# A minibinder against a Sinorhizobium DUF982 protein

The binder covers a mostly helical face of a DUF982 domain-containing protein from an unclassified Sinorhizobium. Leucines, a methionine and a tryptophan give this surface a hydrophobic middle, bordered by polar and charged side chains. All complexes here are models, and every binding outcome is a prediction drawn from them, not a measurement.

Target sequence: MEDRKPFDPLTFETGRKPGEWRDIGNTADVALWLMQEWRGDPDGEAYQTALKVCLWVLDGQLPADDAREAFKAALKEAGLFFRE

Starting binder, 93 residues: QPTSAELEREAMIALIMALLMQSRGSSNGDDVVITLAFRLGDRKFVLEFRSAREARRILREAAEEAGVEFDDDGDREEYRRRRRRRRRRREEQ

The predicted pose of the binder on its target:
């Protein structure tokens, strides 16, 4: 229905409370998380890049795996762990 | 008082929202005007648009009026250049 630009899922720390993890598997959900739930520094370079990459993937300019990689970089910048 | 980086982020978020709303509109909504309320600094805007291209044009103009250069194409090319360099470095290791 909607083109959410799926990728191989990963599990990540949310940063909202200790021990909270979530699964994520598409670019639309990454974009929404970054815009609505992100607890890291919004001025971080990797965070800003992840927003831009999500935009470009949703616009059909980049493959969805680029959003997955950019999200992992944003998590690392924020000190949040993830599992693939 | 907002920085250029903050204004650029706000414009980008608005454009992402526009893309997500257009995606939900289906092909049957070709003539549907989509309304998006957003904020750049202390100013509030209501966009009315039919396509992501129209939303991008309006957002670019609004950002430029606020003194922020919103060069989406140039940023994408810089990102692609950096991605190529990272891939090359991994292959050399």
């Amino acid at each position: 229905m909607e083109d959410r630009k799926p990728f191989d899922p990963l599990t990540f720390e949310t940063g909202r409370k200790p021990g909270e993890w979530r699964d994520i598997g598409n670019t639309a959900d990454v974009a929404l998380w970054l815009m609505q739930e992100w607890r890291g520094d919004p001025d971080g370079e990797a965070y800003q890049t992840a927003l831009k990459v999500c935009l470009w993937v949703l616009d059909g300019q980049l493959p969805a795996d680029d959003a997955r990689e950019a999200f992992k970089a944003a998590l690392k910048e924020a000190g949040l762990f993830f599992r693939e | 008082q907002p920085t250029s980086a903050e204004l650029e982020r706000e414009a980008m978020i608005a454009l992402i929202m526009a893309l997500l709303m257009q995606s939900r509109g289906s092909s049957n909504g070709d003539d549907v005007v989509i309304t998006l309320a957003f904020r750049l600094g202390d100013r509030k805007f209501v966009l009315e648009f039919r396509s992501a291209r129209e939303a991008r044009r309006i957002l670019r103009e609004a950002a430029e009026e606020a003194g922020v250069e919103f060069d989406d194409d140039g940023d994408r090319e810089e990102y692609r250049r950096r991605r190529r360099r990272r891939r090359r470095r991994r292959e050399e290791q």

Binder helix 1 lies across the target's Met35, Leu51, Leu55 and Leu58, helix 2 reaches its Asp59, and helix 3 runs past its Trp56. Each mutant is made from, and compared with, the working design, meaning the best so far.

## The hydrophobic face and its acidic borders

L20M replaces a helix 1 leucine that rests on the target's Ala28, Leu32 and Leu58. The mutant ranks about level with the start and is not kept. Methionine holds Ala28 and Leu32 but lets go of Leu58, so this spot appears to tolerate a more flexible hydrophobic chain.

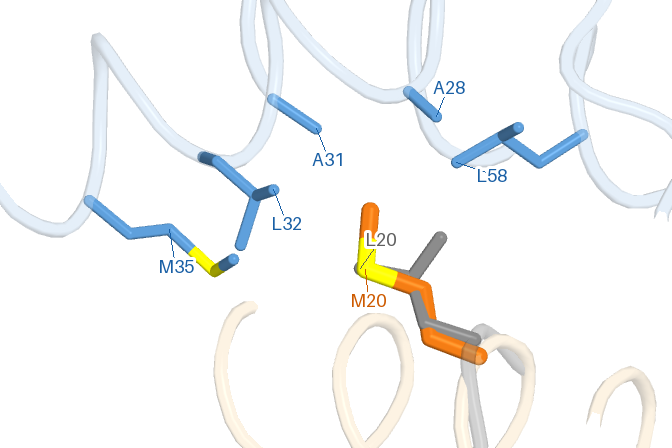
L20M near target Ala28, Leu32 and Leu58, with the old side chain gray, the new one orange and target residues blue. Here and below, any dashes link polar atoms that lie close in one sampled model; the text counts only contacts that most of the models share.

R9L/R56T removes two binder arginines. Arg9 lies on target Pro42 and Leu51 and forms a salt bridge with Asp43, while Arg56 pairs with target Asp59. Computed binding falls sharply, and the model finds no reliable placement for the binder. Neither replacement can balance an acidic partner, a likely cause, though their shares cannot be separated here.

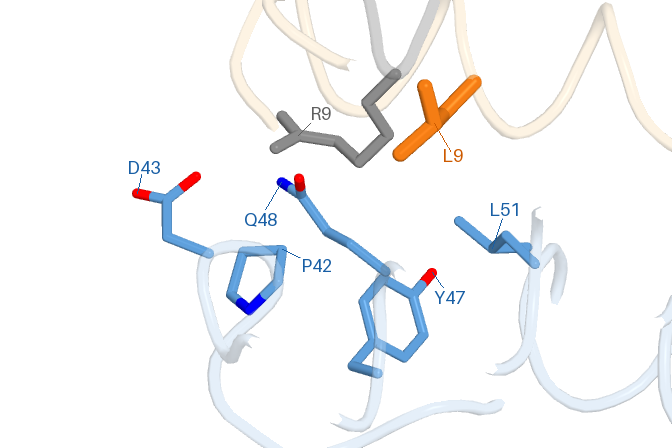
R9L beside target Pro42, Asp43 and Leu51.

In M12W/L19G, binder Met12 gives up its place against target Leu51, Lys52 and Leu55, and binder Leu19 its place against Leu55, Leu58 and Asp59. This mutant ranks far lower, with no trustworthy binding mode. Tryptophan may crowd the interface, glycine may leave a hollow and loosen the helix, or both.

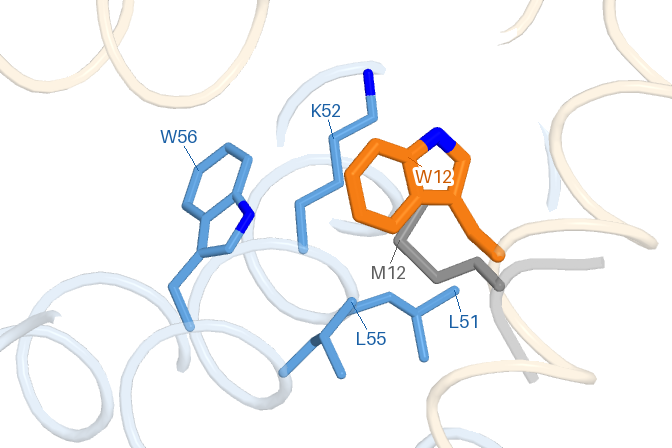
M12W among target Leu51, Lys52, Leu55 and Trp56.

## Around the target's Gln61 and Leu55

D73Q changes a helix 3 aspartate with no consistent target contact. Computed binding goes up, and the mutant becomes the working design. Binder Gln73 and Arg76 both gain hydrogen bonds to target Gln61, while binder Arg82 loses its salt bridge to target Glu45. The longer, neutral amide can both donate and accept hydrogen bonds, which probably suits this glutamine partner.

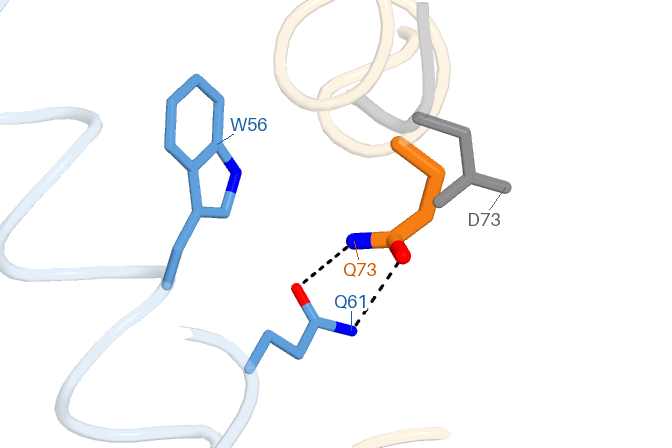
D73Q next to target Trp56 and Gln61.

L15V/R76M alters binder Leu15, which touches target Leu55, and binder Arg76, which lies along target Trp56 and Gln61 and hydrogen-bonds to the latter. The pair ranks lower. Both new side chains keep the packing partners, but the hydrogen bond goes and binder Asp72 slips off Leu55, although the Glu45 salt bridge returns. Either the missing polar group or valine's shape could be responsible.

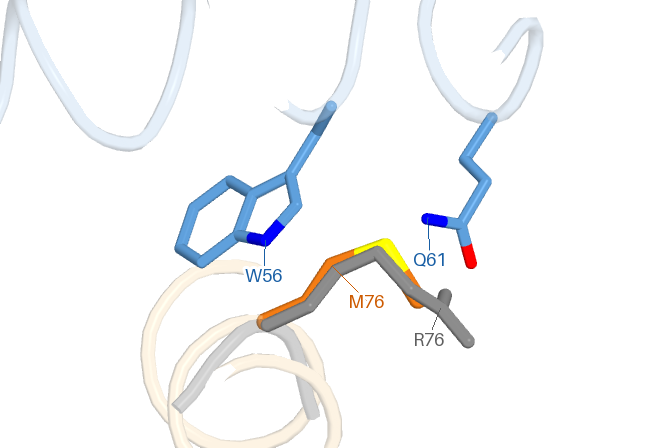
R76M against target Trp56 and Gln61.

L15I swaps that same binder leucine on target Leu55 for its isomer. Computed binding drops steeply. Isoleucine still touches Leu55, but binder Asp72 no longer does, and binder Gln73 loses its bond to target Gln61. Like valine, isoleucine branches close to the backbone, which may disturb how helices 1 and 3 sit together on the target.

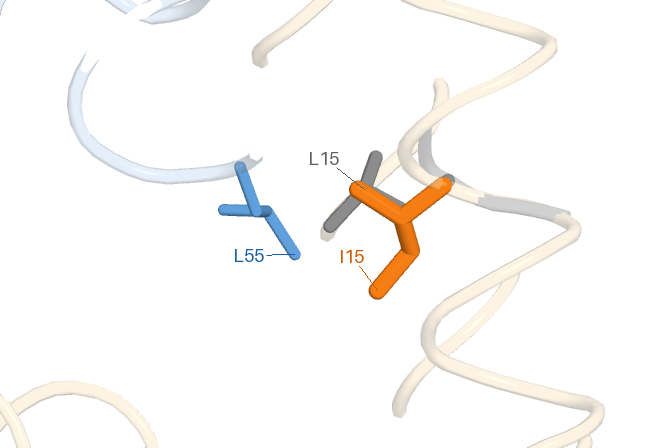
L15I facing target Leu55.

## The target's Trp56 and Asp59

Y79T shrinks a helix 3 tyrosine nestled among target Thr49, Val53, Trp56 and Leu62. The mutant ranks far below the working design, and its position on the target becomes uncertain. Threonine is probably too short to cover the surface that the aromatic ring spans.

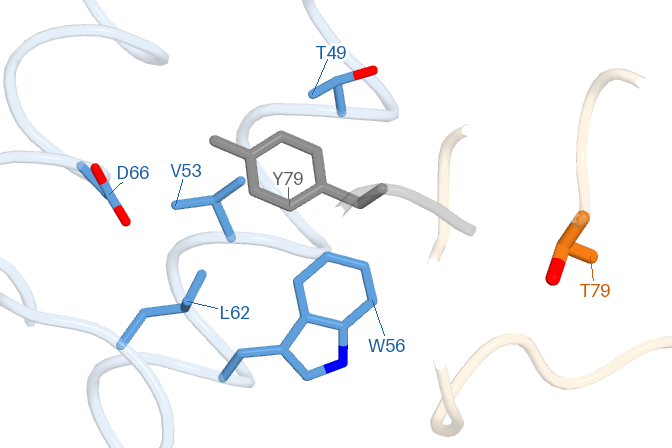
Y79T laid onto the earlier design's pose, with target Thr49, Val53, Trp56 and Leu62.

R56I replaces only the helix 2 arginine that pairs with target Asp59. Computed binding goes down heavily, again without a dependable model of the complex. Isoleucine offers the carboxylate neither charge nor hydrogen bonds. Losing this binder arginine might therefore have been enough to account for R9L/R56T.

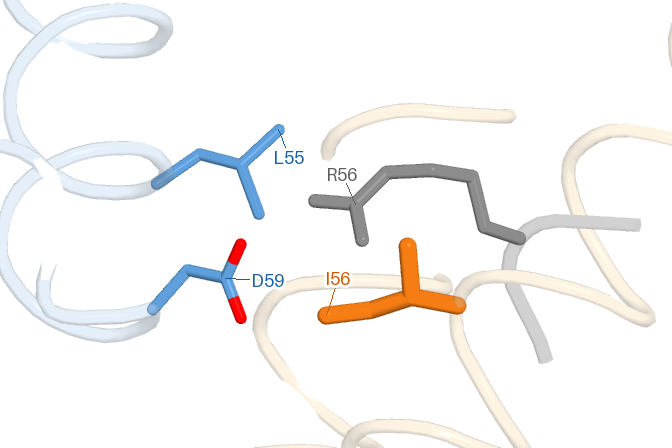
R56I near target Leu55 and Asp59.

A52M lengthens a helix 2 alanine that just grazes target Asp59. It ranks higher and joins D73Q in the working design. Binder Met52 also only brushes Asp59, and binder Leu19 loses contact with target Leu55, so the contacts do not explain the gain. Better packing within the binder is one possibility.

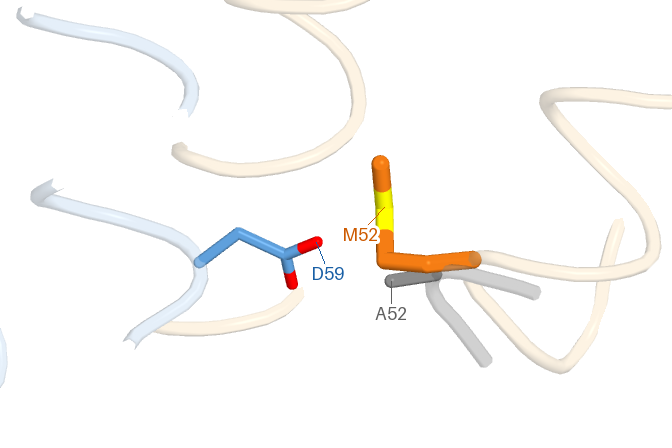
A52M beside target Asp59.

R76Y/Y79I changes binder Arg76, the partner of target Trp56 and Gln61, along with binder Tyr79, which covers target Thr49, Val53, Trp56 and Leu62. The result is a large fall in computed binding. Tyr76 keeps the packing without the hydrogen bond, and Ile79 finds no lasting contact. Binder Asp72 loses its contacts with target Leu55 and Trp56, and binder Glu8 its salt bridge to target Lys52. As with threonine, a smaller residue at 79 seems unable to reach, although the replacement at 76 may contribute.

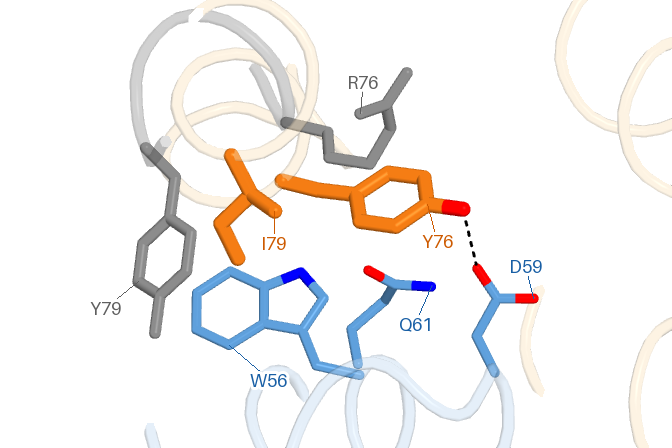
R76Y/Y79I with the old binder laid onto the new pose, near target Trp56, Asp59 and Gln61.

D72W enlarges a helix 3 aspartate that touches target Leu55 and makes a backbone hydrogen bond to target Trp56. This one ranks lower. The new ring meets Leu55, but the backbone bond disappears, binder Met12 leaves Leu55 and binder Gln73 releases target Gln61. Binder Tyr79 and Arg83 gain contacts with target Asp66, suggesting that the added bulk shifts helix 3.

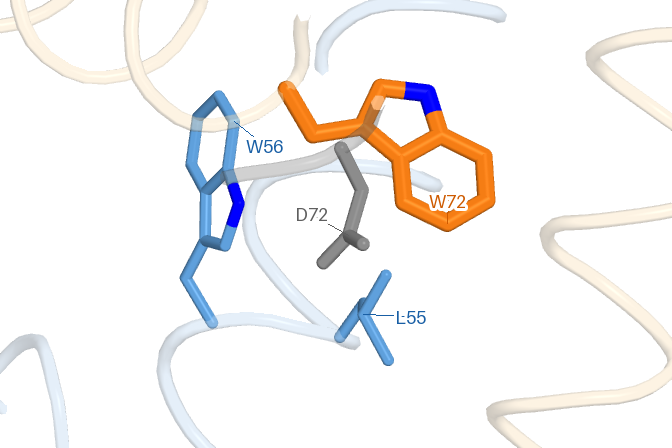
D72W at target Leu55 and Trp56.

R56H puts histidine in place of the binder arginine salt-bridged to target Asp59. Computed binding declines sharply. Histidine scarcely reaches Asp59, and binder Asp72 and Gln73 lose their holds on target Leu55, Trp56 and Gln61. Histidine is shorter and mostly uncharged at neutral pH, so this result and R56I both point to a need for length and positive charge.

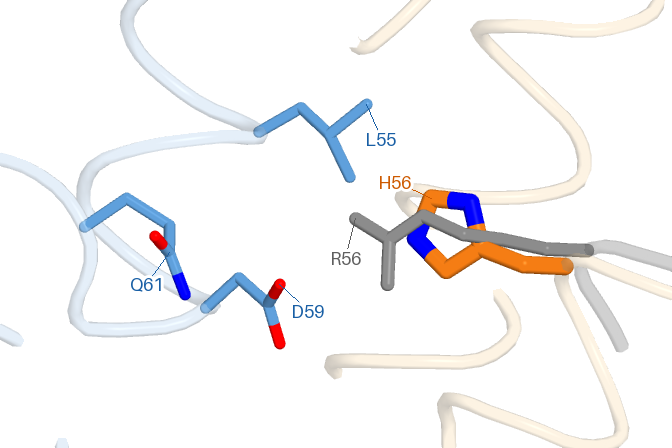
R56H with target Leu55, Asp59 and Gln61.

## Helices 1 and 3 along the central patch

L19M replaces binder Leu19, now resting on target Leu58 and Asp59. The ranking is essentially unchanged, and leucine stays. Methionine keeps both contacts and adds target Leu55, so an extra contact does not by itself raise computed binding.

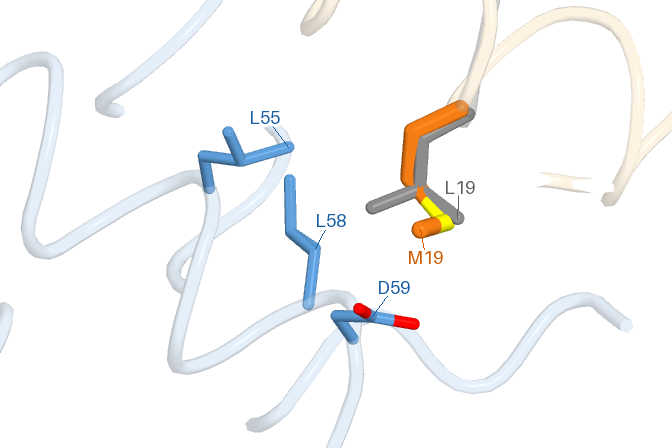
L19M against target Leu55, Leu58 and Asp59.

I16M/L19D pairs a change to binder Ile16, set among target Met35, Leu51 and Leu55, with another to Leu19 on target Leu58 and Asp59. The mutant ranks much lower and cannot be placed with confidence. An aspartate between a leucine and another acid would plausibly suffer both burial and repulsion, but the methionine's effect is not isolated.

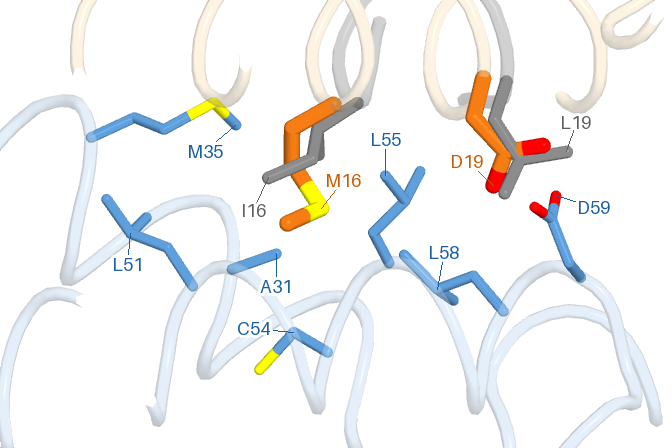
I16M/L19D among target Met35, Leu51, Leu55, Leu58 and Asp59.

D72G strips the side chain from binder Asp72, with its contact to target Leu55 and backbone bond to Trp56. Computed binding goes down a long way. The backbone bond survives, but the Leu55 contact goes, as does the salt bridge between binder Glu8 and target Lys52, while binder Arg83 gains packing on target Asp66. Glycine may weaken the helix as well as leave a gap. Taken with D72W, this suggests the position suits a modest side chain.

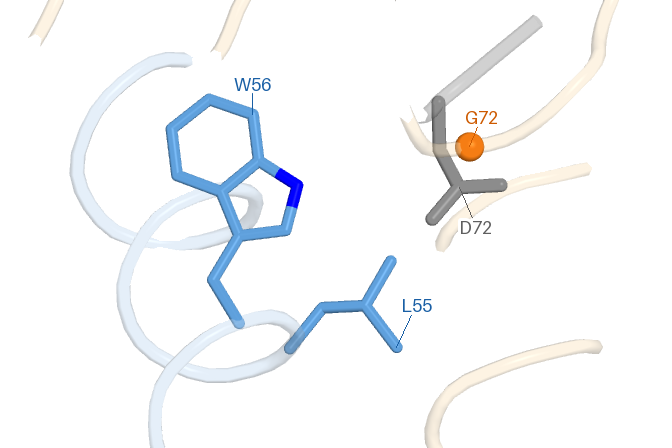
D72G beside target Leu55 and Trp56.

S26W alters a helix 1 serine that makes no regular contact with the target. Computed binding holds about steady, and the replacement is not carried forward. Tryptophan finds no stable partner either, presumably because the position lies outside the interface.

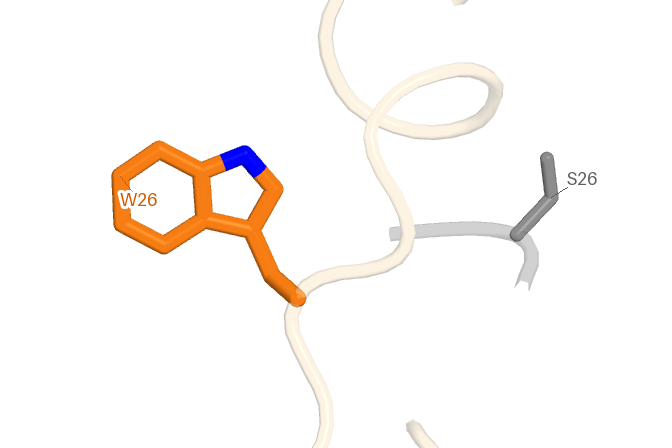
S26W with the old binder laid onto the new pose and no target residue close enough to draw.

S23D/D75V changes binder Ser23, which skims target Met1, and binder Asp75, which forms a salt bridge with target Lys52 and lies against Trp56. It ranks far lower. Asp23 now packs on Met1, and Val75 touches Lys52 without balancing its charge. Binder Arg9 gains target Tyr47, and binder Arg56 and Asp72 gain packing on target Trp56, but binder Tyr79 leaves that ring and Gln73 loses target Gln61. The broken salt bridge is a reasonable suspect, though neither replacement is tested alone.

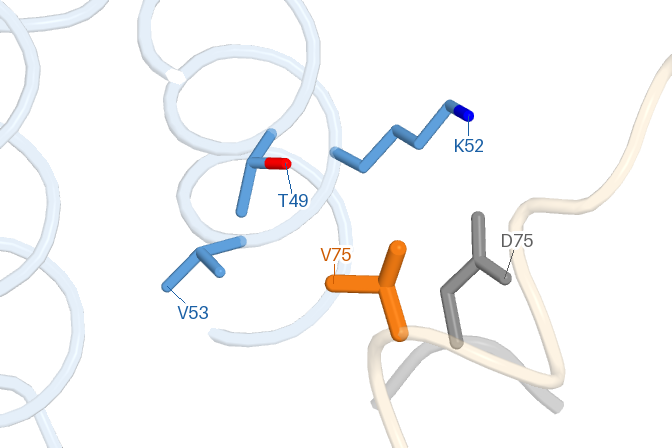
D75V with the old binder laid onto the new pose, near target Thr49, Lys52 and Val53.

L19V/L20M replaces neighboring binder leucines, the first on target Leu58 and Asp59, the second now on Leu32 and Leu58. Computed binding rises, and both replacements are kept. Val19 adds target Leu55 and Met20 adds Ala28. Binder Met52 settles onto target Asp59 and binder Asp75 packs on target Lys52, while binder Asp72 loses its backbone bond to Trp56. A shorter residue beside a longer one may fit this surface more closely. L20M alone made little difference in the starting design, but the background has changed and L19V is untested alone, so the credit belongs to the pair.

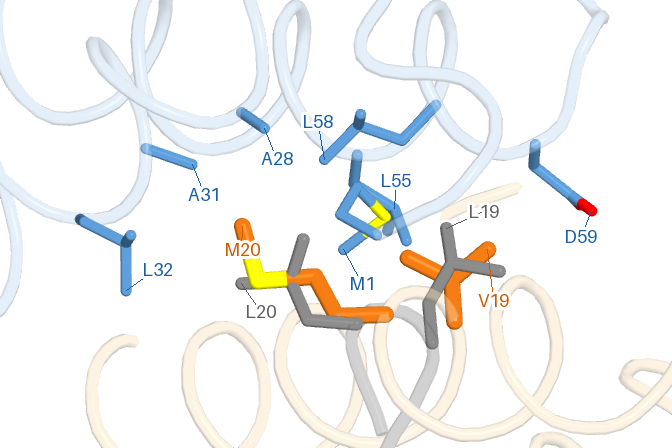
L19V/L20M against target Ala28, Leu32, Leu55, Leu58 and Asp59.

## The whole interface

The best design carries L19V/L20M/A52M/D73Q. It ranks far higher than the start, and its interface is modeled with confidence.

Final binder: QPTSAELEREAMIALIMAVMMQSRGSSNGDDVVITLAFRLGDRKFVLEFRSMREARRILREAAEEAGVEFDDQGDREEYRRRRRRRRRRREEQ

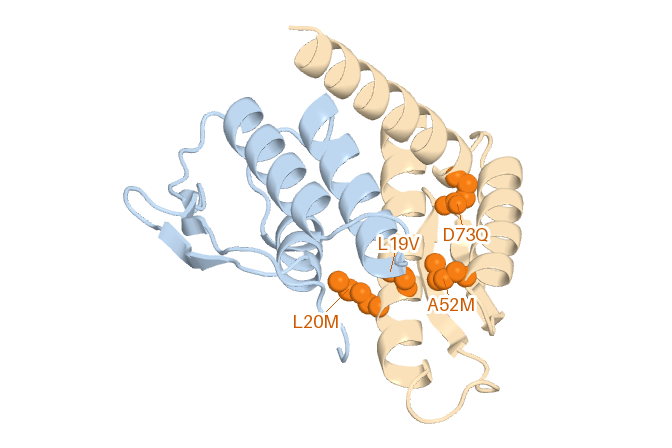
The final complex, with the target pale blue, the binder pale orange and side chains that differ from the start as orange spheres.

The predictions favor a hydrophobic helix 1 over the target's Leu32, Met35, Leu51, Leu55 and Leu58. Binder Met12, Ile13, Leu15, Ile16, Met17, Val19 and Met20 supply that face. Position 15 does best with leucine, whereas 19 and 20 allow some exchange among hydrophobic residues. On helix 3, the models favor the aromatic ring of Tyr79 against target Val53, Trp56 and Leu62, and a modest side chain such as aspartate at 72.

Around this core, the predictions favor matched polar partners: binder Arg56 for target Asp59, and binder Gln73 with Arg76 for target Gln61. Binder Arg9 on target Asp43 and binder Asp75 on target Lys52 look worth keeping, though each is changed only in combination, and binder Arg83 pairs with target Asp66 untested. Methionine is preferred to alanine at binder position 52, for reasons that remain unclear.

The models argue against isoleucine at binder position 15, short or uncharged residues at 56, glycine or tryptophan at 72, and small side chains at 79. On the weaker evidence of paired replacements, they also discourage tryptophan at 12 and glycine or aspartate at 19.